# Substitutions in a minibinder against a Kistimonas heme-binding protein

The surface this binder covers is mostly helical, a patch of valine, alanine and leucine with polar and charged side chains around it. It belongs to the target, a GlcG/HbpS family heme-binding protein from Kistimonas. All structures and binding outcomes here come from a model, and none has been measured.

Target sequence: MRTIQLILLSLALFSLPTLSDSQRPDYGPPIKLSEARVVMKAAEDVASAQNWRVAIAILDSGCNLVLLQKMDNTQLASPRIAQDKAYTACAFRIPSAQAQQTLAEGQAGLRYLQLNGMTAVEGGLPLLRSNQLIGAIGVSGVTSQQDGVIALAGAEVLR

Starting binder, 64 residues: QDRLEKFQEKLGKAFGFSPDEIKAFKKGFKKKLKGNPDLDSESIVKLLIKFIREFQKELEKASQ

The two are predicted to dock like this:
Amino acid sequence: MRTIQLILLSLALFSLPTLSDSQRPDYGPPIKLSEARVVMKAAEDVASAQNWRVAIAILDSGCNLVLLQKMDNTQLASPRIAQDKAYTACAFRIPSAQAQQTLAEGQAGLRYLQLNGMTAVEGGLPLLRSNQLIGAIGVSGVTSQQDGVIALAGAEVLR
Amino acid sequence: QDRLEKFQEKLGKAFGFSPDEIKAFKKGFKKKLKGNPDLDSESIVKLLIKFIREFQKELEKASQ
Repeated sequence: MRTIQLILLSLALFSLPTLSDSQRPDYGPPIKLSEARVVMKAAEDVASAQNWRVAIAILDSGCNLVLLQKMDNTQLASPRIAQDKAYTACAFRIPSAQAQQTLAEGQAGLRYLQLNGMTAVEGGLPLLRSNQLIGAIGVSGVTSQQDGVIALAGAEVLR
Repeated sequence: QDRLEKFQEKLGKAFGFSPDEIKAFKKGFKKKLKGNPDLDSESIVKLLIKFIREFQKELEKASQ
């Protein structure tokens, strides 16, 4: 192994952008029910395309529940977990996957274990309009990657 | 544009596509969009979901 390769690997680890340094969106006007229905349909359509059984929660920018949908034969834990993931995305204004990464890194990130409302599991996303948080979506029922892409369909449909 | 491409990559990975299949998927969807100009975000996402279902069926035929 060359000393240059070790230095480059080390620099790459230190040069990774910190997600905590990215601008978090301001809270904006709450998503309307009609818009939440559009978000729900896009997420449901991705899940249905693969027969992925999930619960999908949509909150407004006050972190209040607007819609909760449980597809048939979804794990019974999922409706609560979907709401918890959405709350994390709303209250902390980050993807819950980012919270998952921070917790997994340990050290200062272990503080997340002490934060009420922090569910550091992928599947929760802020819903954004004009770089403002108008709500959040949370998805639970399949793998973290699959939950994440279902949530992303909902986040993209209103952008 | 960059968000839509990142979405397509994540969607392809979650659907189990190989890297080459993801490239073909993205290229095919770009052609689909050229045939449907002036779509809003909602329509683009609906078209993408329809397209990935069709694309997956074609992959299954090719692997039989």

The binder meets this surface with its first and third helices. Each candidate is made from the working design, the best so far, and compared with it.

## Candidate 1: F7K+I49W

What happens with lysine in helix 1 and tryptophan in helix 3?

Prediction: The candidate ranks far worse. Binder F7 lies against target L152, A153 and E156, and binder I49 against target D45 and V46. After the substitutions, the model finds no reliable placement. Added charge or added bulk could be responsible.

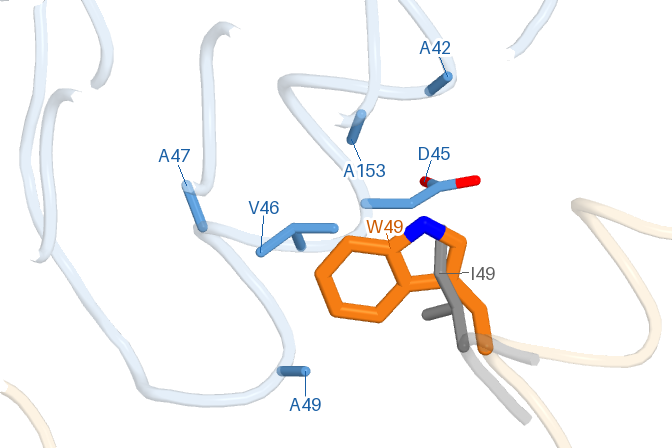
I49W overlaid on the earlier pose near target D45, V46 and A49, with the old side chain gray, the new one orange and target residues blue. Here and below, any dashes link polar atoms that lie close in one sampled model; some don't hold up in repeat predictions, and the text doesn't count them.

## Candidate 2: R3K

Can lysine stand in for arginine in helix 1?

Prediction: The modelled interface deteriorates sharply. Binder R3 forms a salt bridge with target E156 and rests against the like-charged target R159. Lysine keeps the charge, yet the pose becomes uncertain, so positive charge alone appears insufficient.

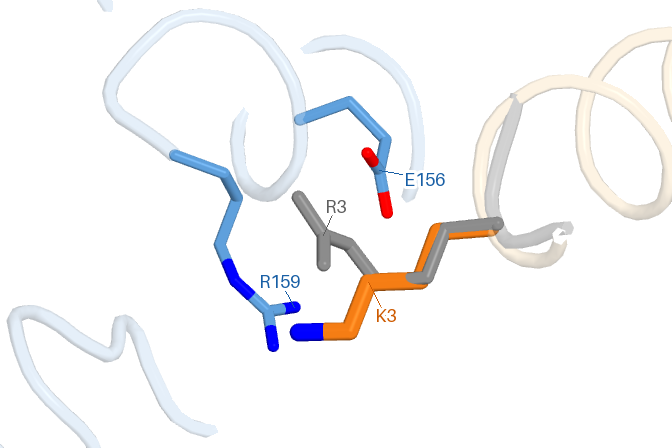
R3K overlaid on the earlier pose beside target E156 and R159.

## Candidate 3: S41A+E42K

How do a removed hydroxyl and a reversed charge play out in helix 3?

Prediction: This pair ranks much worse. Binder S41 hydrogen-bonds to the backbone of target R159, while binder E42 touches target V38 and makes a backbone hydrogen bond with target V157. No dependable pose remains. Losing serine's hydroxyl may matter, but that substitution is not isolated.

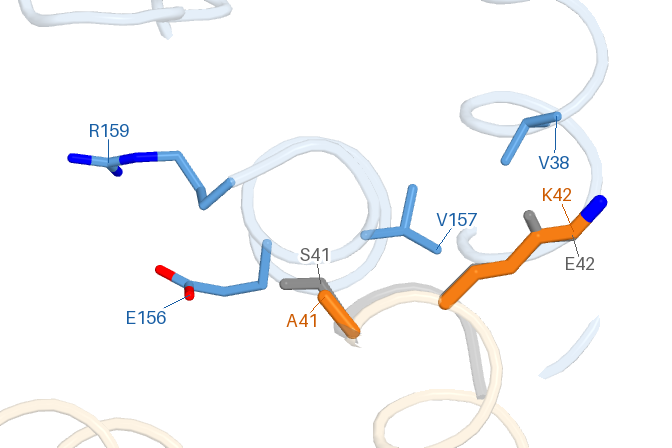
S41A+E42K overlaid on the earlier pose near target V38, V157 and R159.

## Candidate 4: R3H

What does histidine do in arginine's place?

Prediction: The modelled interface improves, and R3H enters the working design. Binder H3 still rests on target R159 but gives up the salt bridge to target E156. A mostly neutral ring plausibly avoids repelling the target arginine. Elsewhere, binder S41 gains contact with target V157, while binder E42 loses both its packing and its backbone hydrogen bond there.

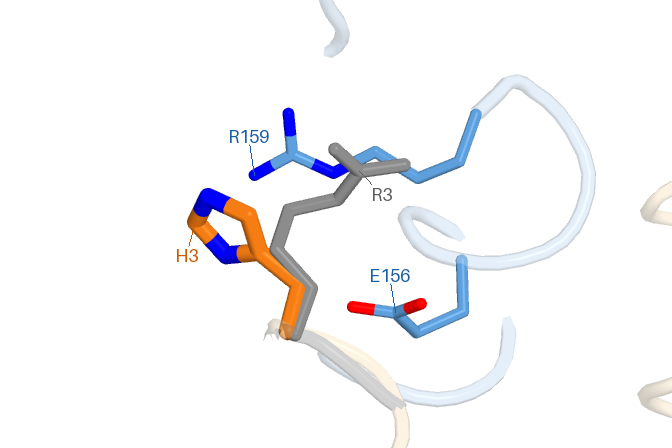
R3H beside target E156 and R159.

## Candidate 5: L11E

How does an acidic side chain fare at position 11?

Prediction: It ranks far worse. In the working design, binder L11 sits against target V46 and V149, and with glutamate the binder has no trustworthy placement. Two valines offer a carboxylate nothing to replace the water it would shed.

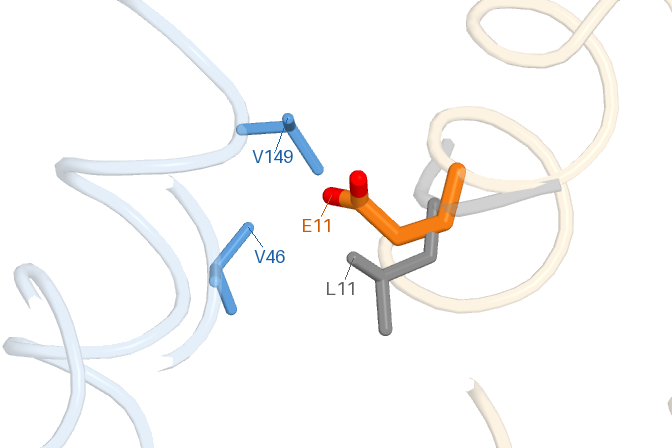
L11E overlaid on the earlier pose between target V46 and V149.

## Candidate 6: F15H

Can one aromatic ring replace another?

Prediction: The modelled interface deteriorates greatly. Binder F15 nestles against target A49, Q50 and W52, whereas the histidine version cannot be placed with confidence. The smaller, more polar ring probably covers this patch less well.

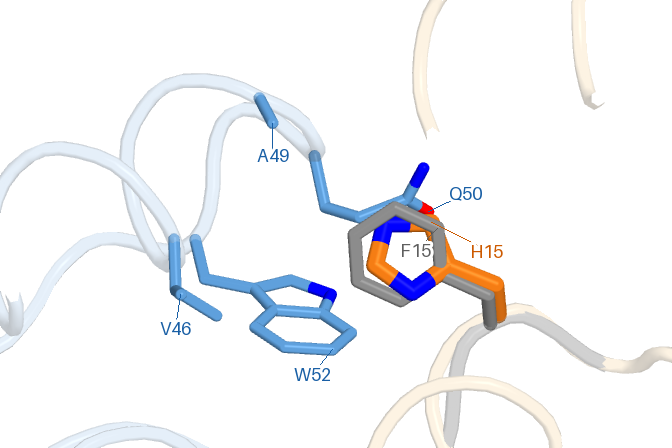
F15H overlaid on the earlier pose near target A49, Q50 and W52.

## Candidate 7: F7V

What if position 7 stays hydrophobic but shrinks?

Prediction: The ranking is much worse. Binder F7 now spans target V149, L152, A153 and E156, and valine leaves the pose unresolved. Its short, branched side chain likely cannot reach across that stretch of helix.

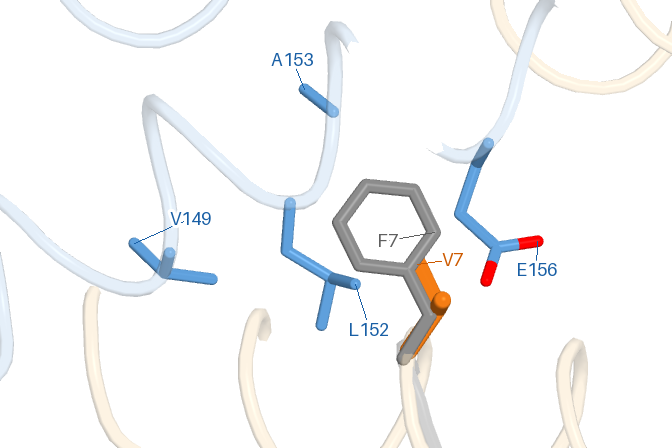
F7V overlaid on the earlier pose near target V149, L152, A153 and E156.

## Candidate 8: F7R

How about a long, positively charged side chain there?

Prediction: Arginine ranks far worse. It could in principle pair with target E156, but no convincing pose emerges. The rest of the surface under binder F7 is nonpolar and presumably suits a phenyl ring better than a charge.

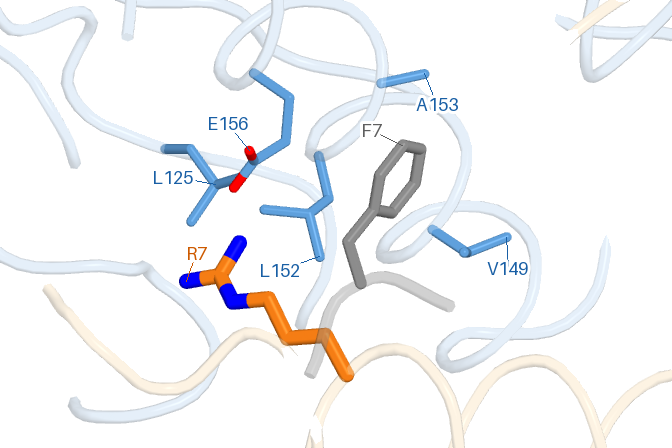
F7R overlaid on the earlier pose near target L125, V149, L152, A153 and E156.

## Candidate 9: F7M

Does methionine, long and nonpolar, serve at the same position?

Prediction: The modelled interface deteriorates by a wide margin. The packing of binder F7 along target V149 to E156 gives way to an uncertain placement. Taken with valine and arginine, this suggests that the broad, rigid ring matters beyond hydrophobicity or length.

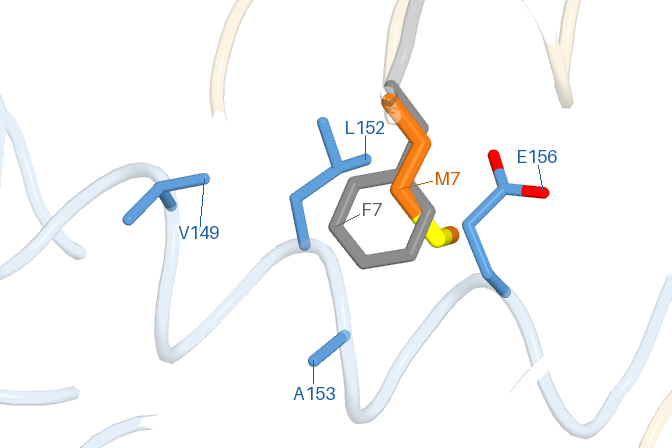
F7M overlaid on the earlier pose near target V149, L152, A153 and E156.

## Candidate 10: H3Q+F7K

What follows when two rings in helix 1 become flexible, polar side chains?

Prediction: The combination ranks far worse. Binder H3 lies on target R159 and binder F7 on the nearby target helix, and neither replacement can be located reliably. Losing F7 might be enough, so glutamine itself remains unjudged.

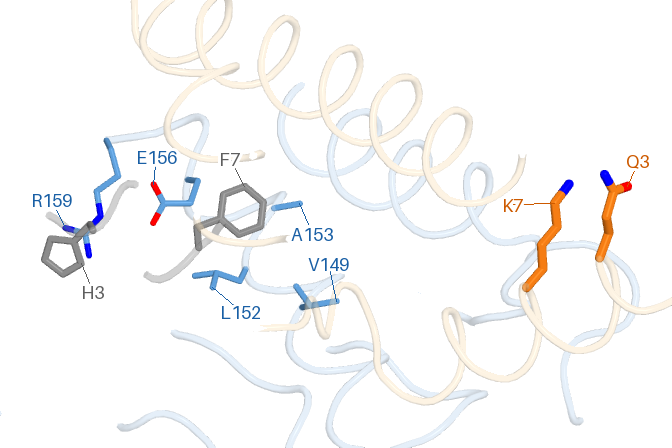
H3Q+F7K overlaid on the earlier pose near target V149, L152, E156 and R159.

## Candidate 11: F15L

Is leucine interchangeable with phenylalanine at position 15?

Prediction: Leucine ranks much worse, and the pose is doubtful. Binder F15 offers a large nonpolar ring to target A49, Q50 and W52. Histidine keeps a ring and leucine keeps the nonpolar character, so the site seems to want both together.

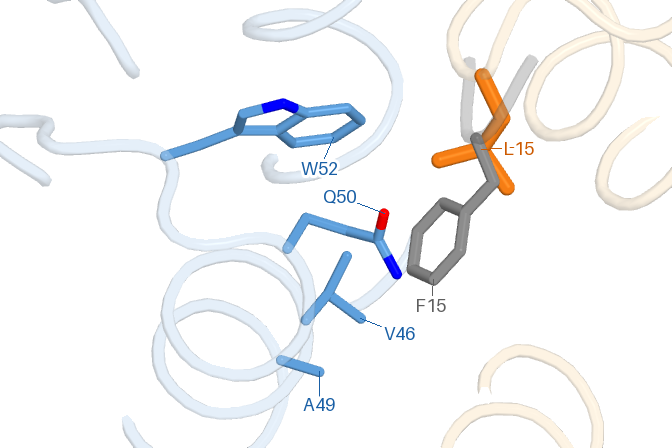
F15L near target V46, A49, Q50 and W52.

## Candidate 12: K10I+L11V

What do two adjacent beta-branched residues do in helix 1?

Prediction: The modelled interface deteriorates steeply. Binder K10 only grazes target V149 and L152, while binder L11 packs against target V46 and V149. The new pair yields no secure pose. Shorter reach at 11 or a less stable helix could explain it.

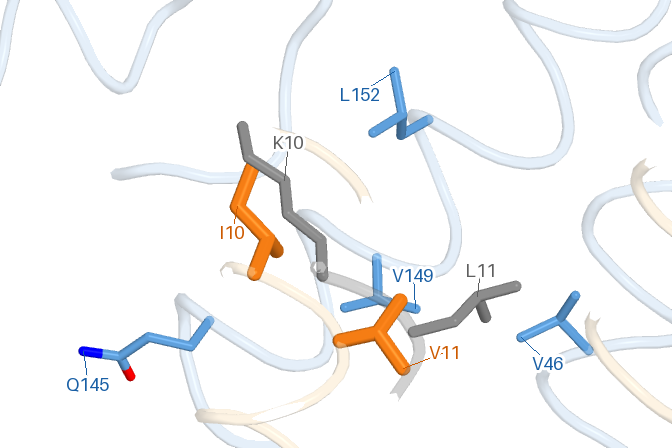
K10I+L11V near target V46, Q145, V149 and L152.

## Candidate 13: F7Y+E42P

How does the binder take a ring hydroxyl together with a proline?

Prediction: This candidate ranks far worse. Binder F7 covers target V149, L152, A153 and E156, and binder E42 touches target V38. With both replaced, the placement is unreliable. The hydroxyl may be awkward to bury, or proline may disturb helix 3.

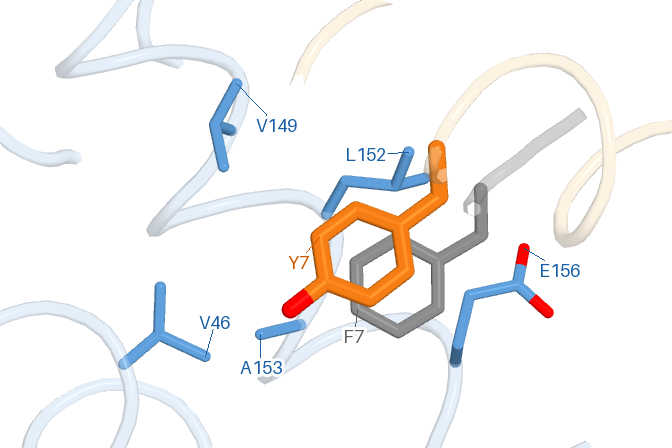
F7Y near target V46, V149, L152, A153 and E156.

## Candidate 14: E42Y

What does an aromatic ring bring to position 42?

Prediction: The ranking is far worse. Binder Y42 keeps glutamate's contact with target V38 and adds target V157, while binder L11 loses touch with target V46. The ring may shift the binder, though these contacts hardly explain so large a drop.

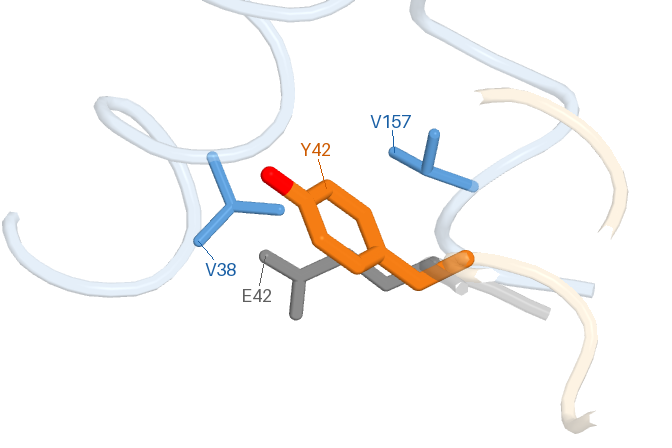
E42Y beside target V38 and V157.

## Candidate 15: A14P+E42R

What comes of proline in helix 1 and arginine in helix 3?

Prediction: The modelled interface deteriorates severely. Binder A14 touches target V149 and binder E42 touches target V38, but the altered binder has no credible pose. Proline lacks the backbone hydrogen a helix uses, making it one suspect alongside the charge reversal.

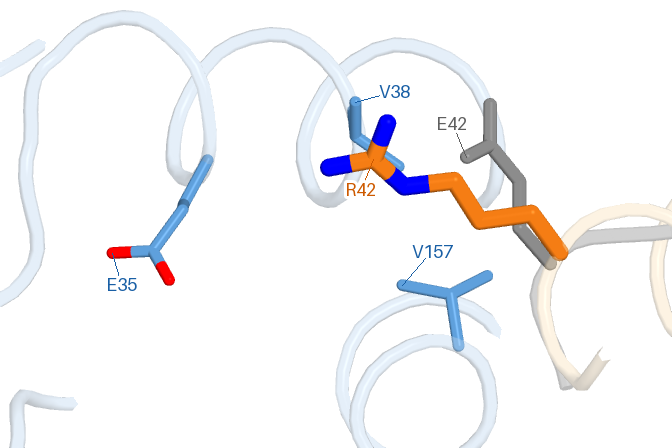
E42R overlaid on the earlier pose near target E35, V38 and V157.

## Candidate 16: E42D+R53Q

How do two shorter polar side chains fare in helix 3?

Prediction: They rank much worse. Binder E42 and R53 rest on target V38 and A49 respectively, and their replacements leave the arrangement in doubt. Lost reach or lost positive charge may contribute, but the effects cannot be separated.

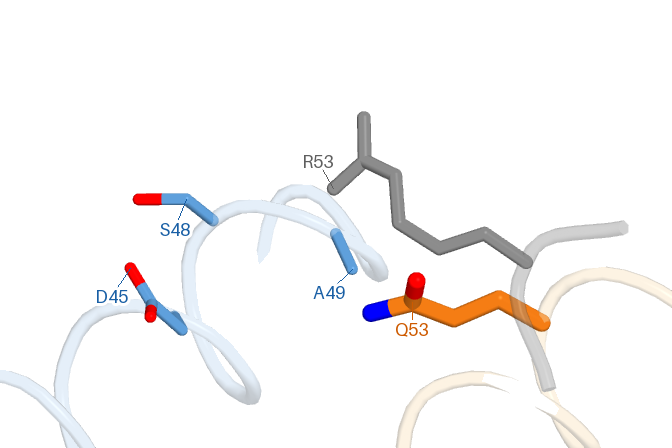
R53Q near target D45, S48 and A49.

## Candidate 17: L11I+A14V

What if two nonpolar side chains change shape?

Prediction: The result ranks far worse. Binder L11 and A14 both meet target V149, with L11 also reaching target V46. Isoleucine and valine give no well-defined pose. Branching close to the backbone might crowd the site or weaken the helix.

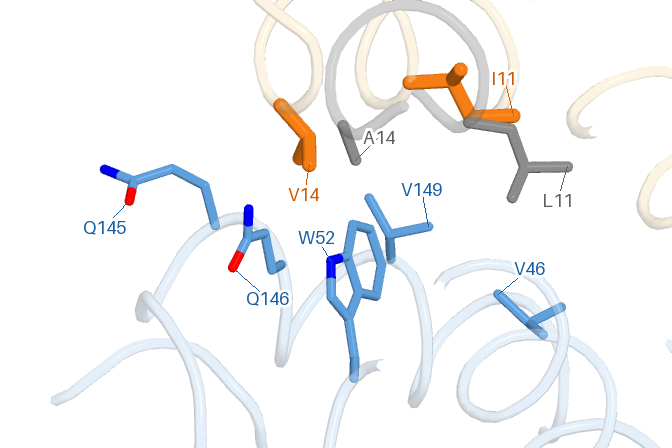
L11I+A14V near target V46, W52, Q146 and V149.

## Candidate 18: L11A+R53D

What happens with a trimmed leucine and an acid in place of arginine?

Prediction: The modelled interface deteriorates heavily. Binder L11 bridges target V46 and V149, binder R53 leans on target A49, and the substituted binder cannot be positioned reliably. Alanine could leave a gap, and aspartate could repel nearby target D45.

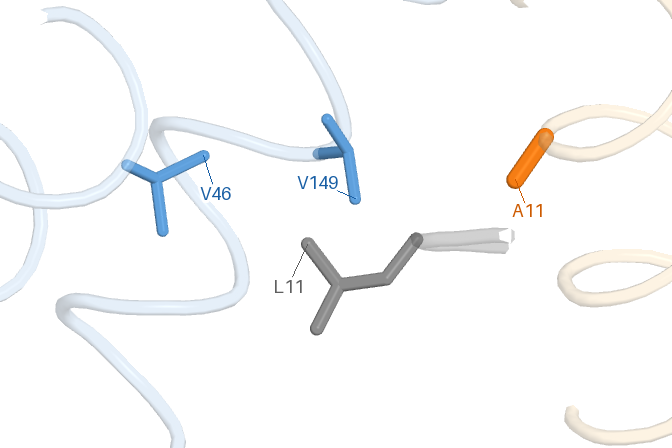
L11A overlaid on the earlier pose between target V46 and V149.

## Candidate 19: K6V+R53K

How does valine in helix 1 combine with lysine in helix 3?

Prediction: The pair ranks better, and both substitutions join the working design. Binder position 6 has no lasting target contact before or after, and binder K53 rests on target A49 as arginine did. The contacts do not explain the gain, and neither substitution can take sole credit.

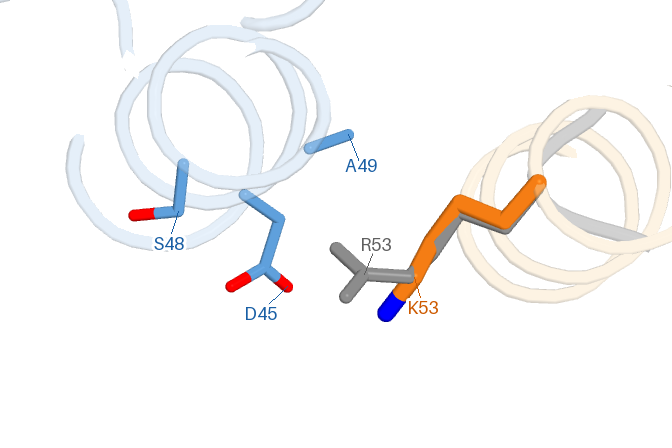
R53K near target D45, S48 and A49.

## What this target asks of a binder

The best design overall carries R3H+K6V+R53K. It ranks far better than the start and has a confidently predicted interface.

Final binder: QDHLEVFQEKLGKAFGFSPDEIKAFKKGFKKKLKGNPDLDSESIVKLLIKFIKEFQKELEKASQ

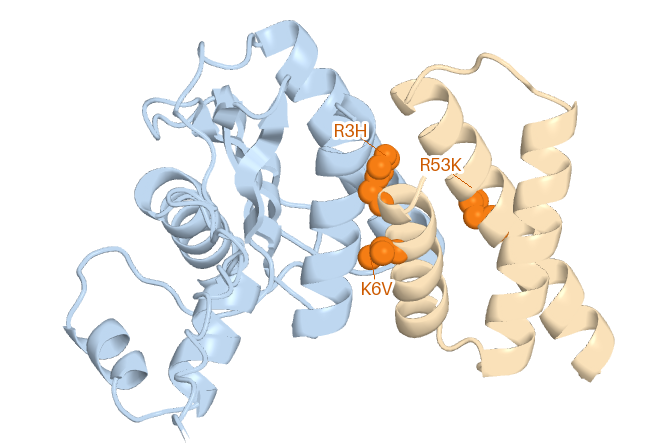
The whole final complex, with the target pale blue, the binder pale orange and side chains that differ from the start as orange spheres.

In helix 1, the predictions favor large nonpolar rings at binder F7, over target V149, L152, A153 and E156, and at binder F15, beside target A49, Q50 and W52. Between them, they favor leucine at 11, spanning target V46 and V149, with the small A14 alongside. At position 3 they prefer histidine to arginine or lysine. In the final model it rests on target R159 and also hydrogen-bonds to target E156.

In helix 3, the favored design has binder S41 hydrogen-bonded to the backbone of target R159, and binder Q56 to target Q50. Nonpolar binder V45 covers target E156 and V157, and binder I49 covers target D45 and V46. Binder E42 touches target V38, and the long, basic K53 touches target A49. Apart from position 42, this helix is probed only in combinations or not at all, so its preferences are less certain.

The predictions argue against charge at binder positions 7 and 11, against trading either phenylalanine for a smaller or more flexible side chain, and against tyrosine at 42. Close chemical similarity is no guarantee on this surface, which in the model appears to demand particular shapes.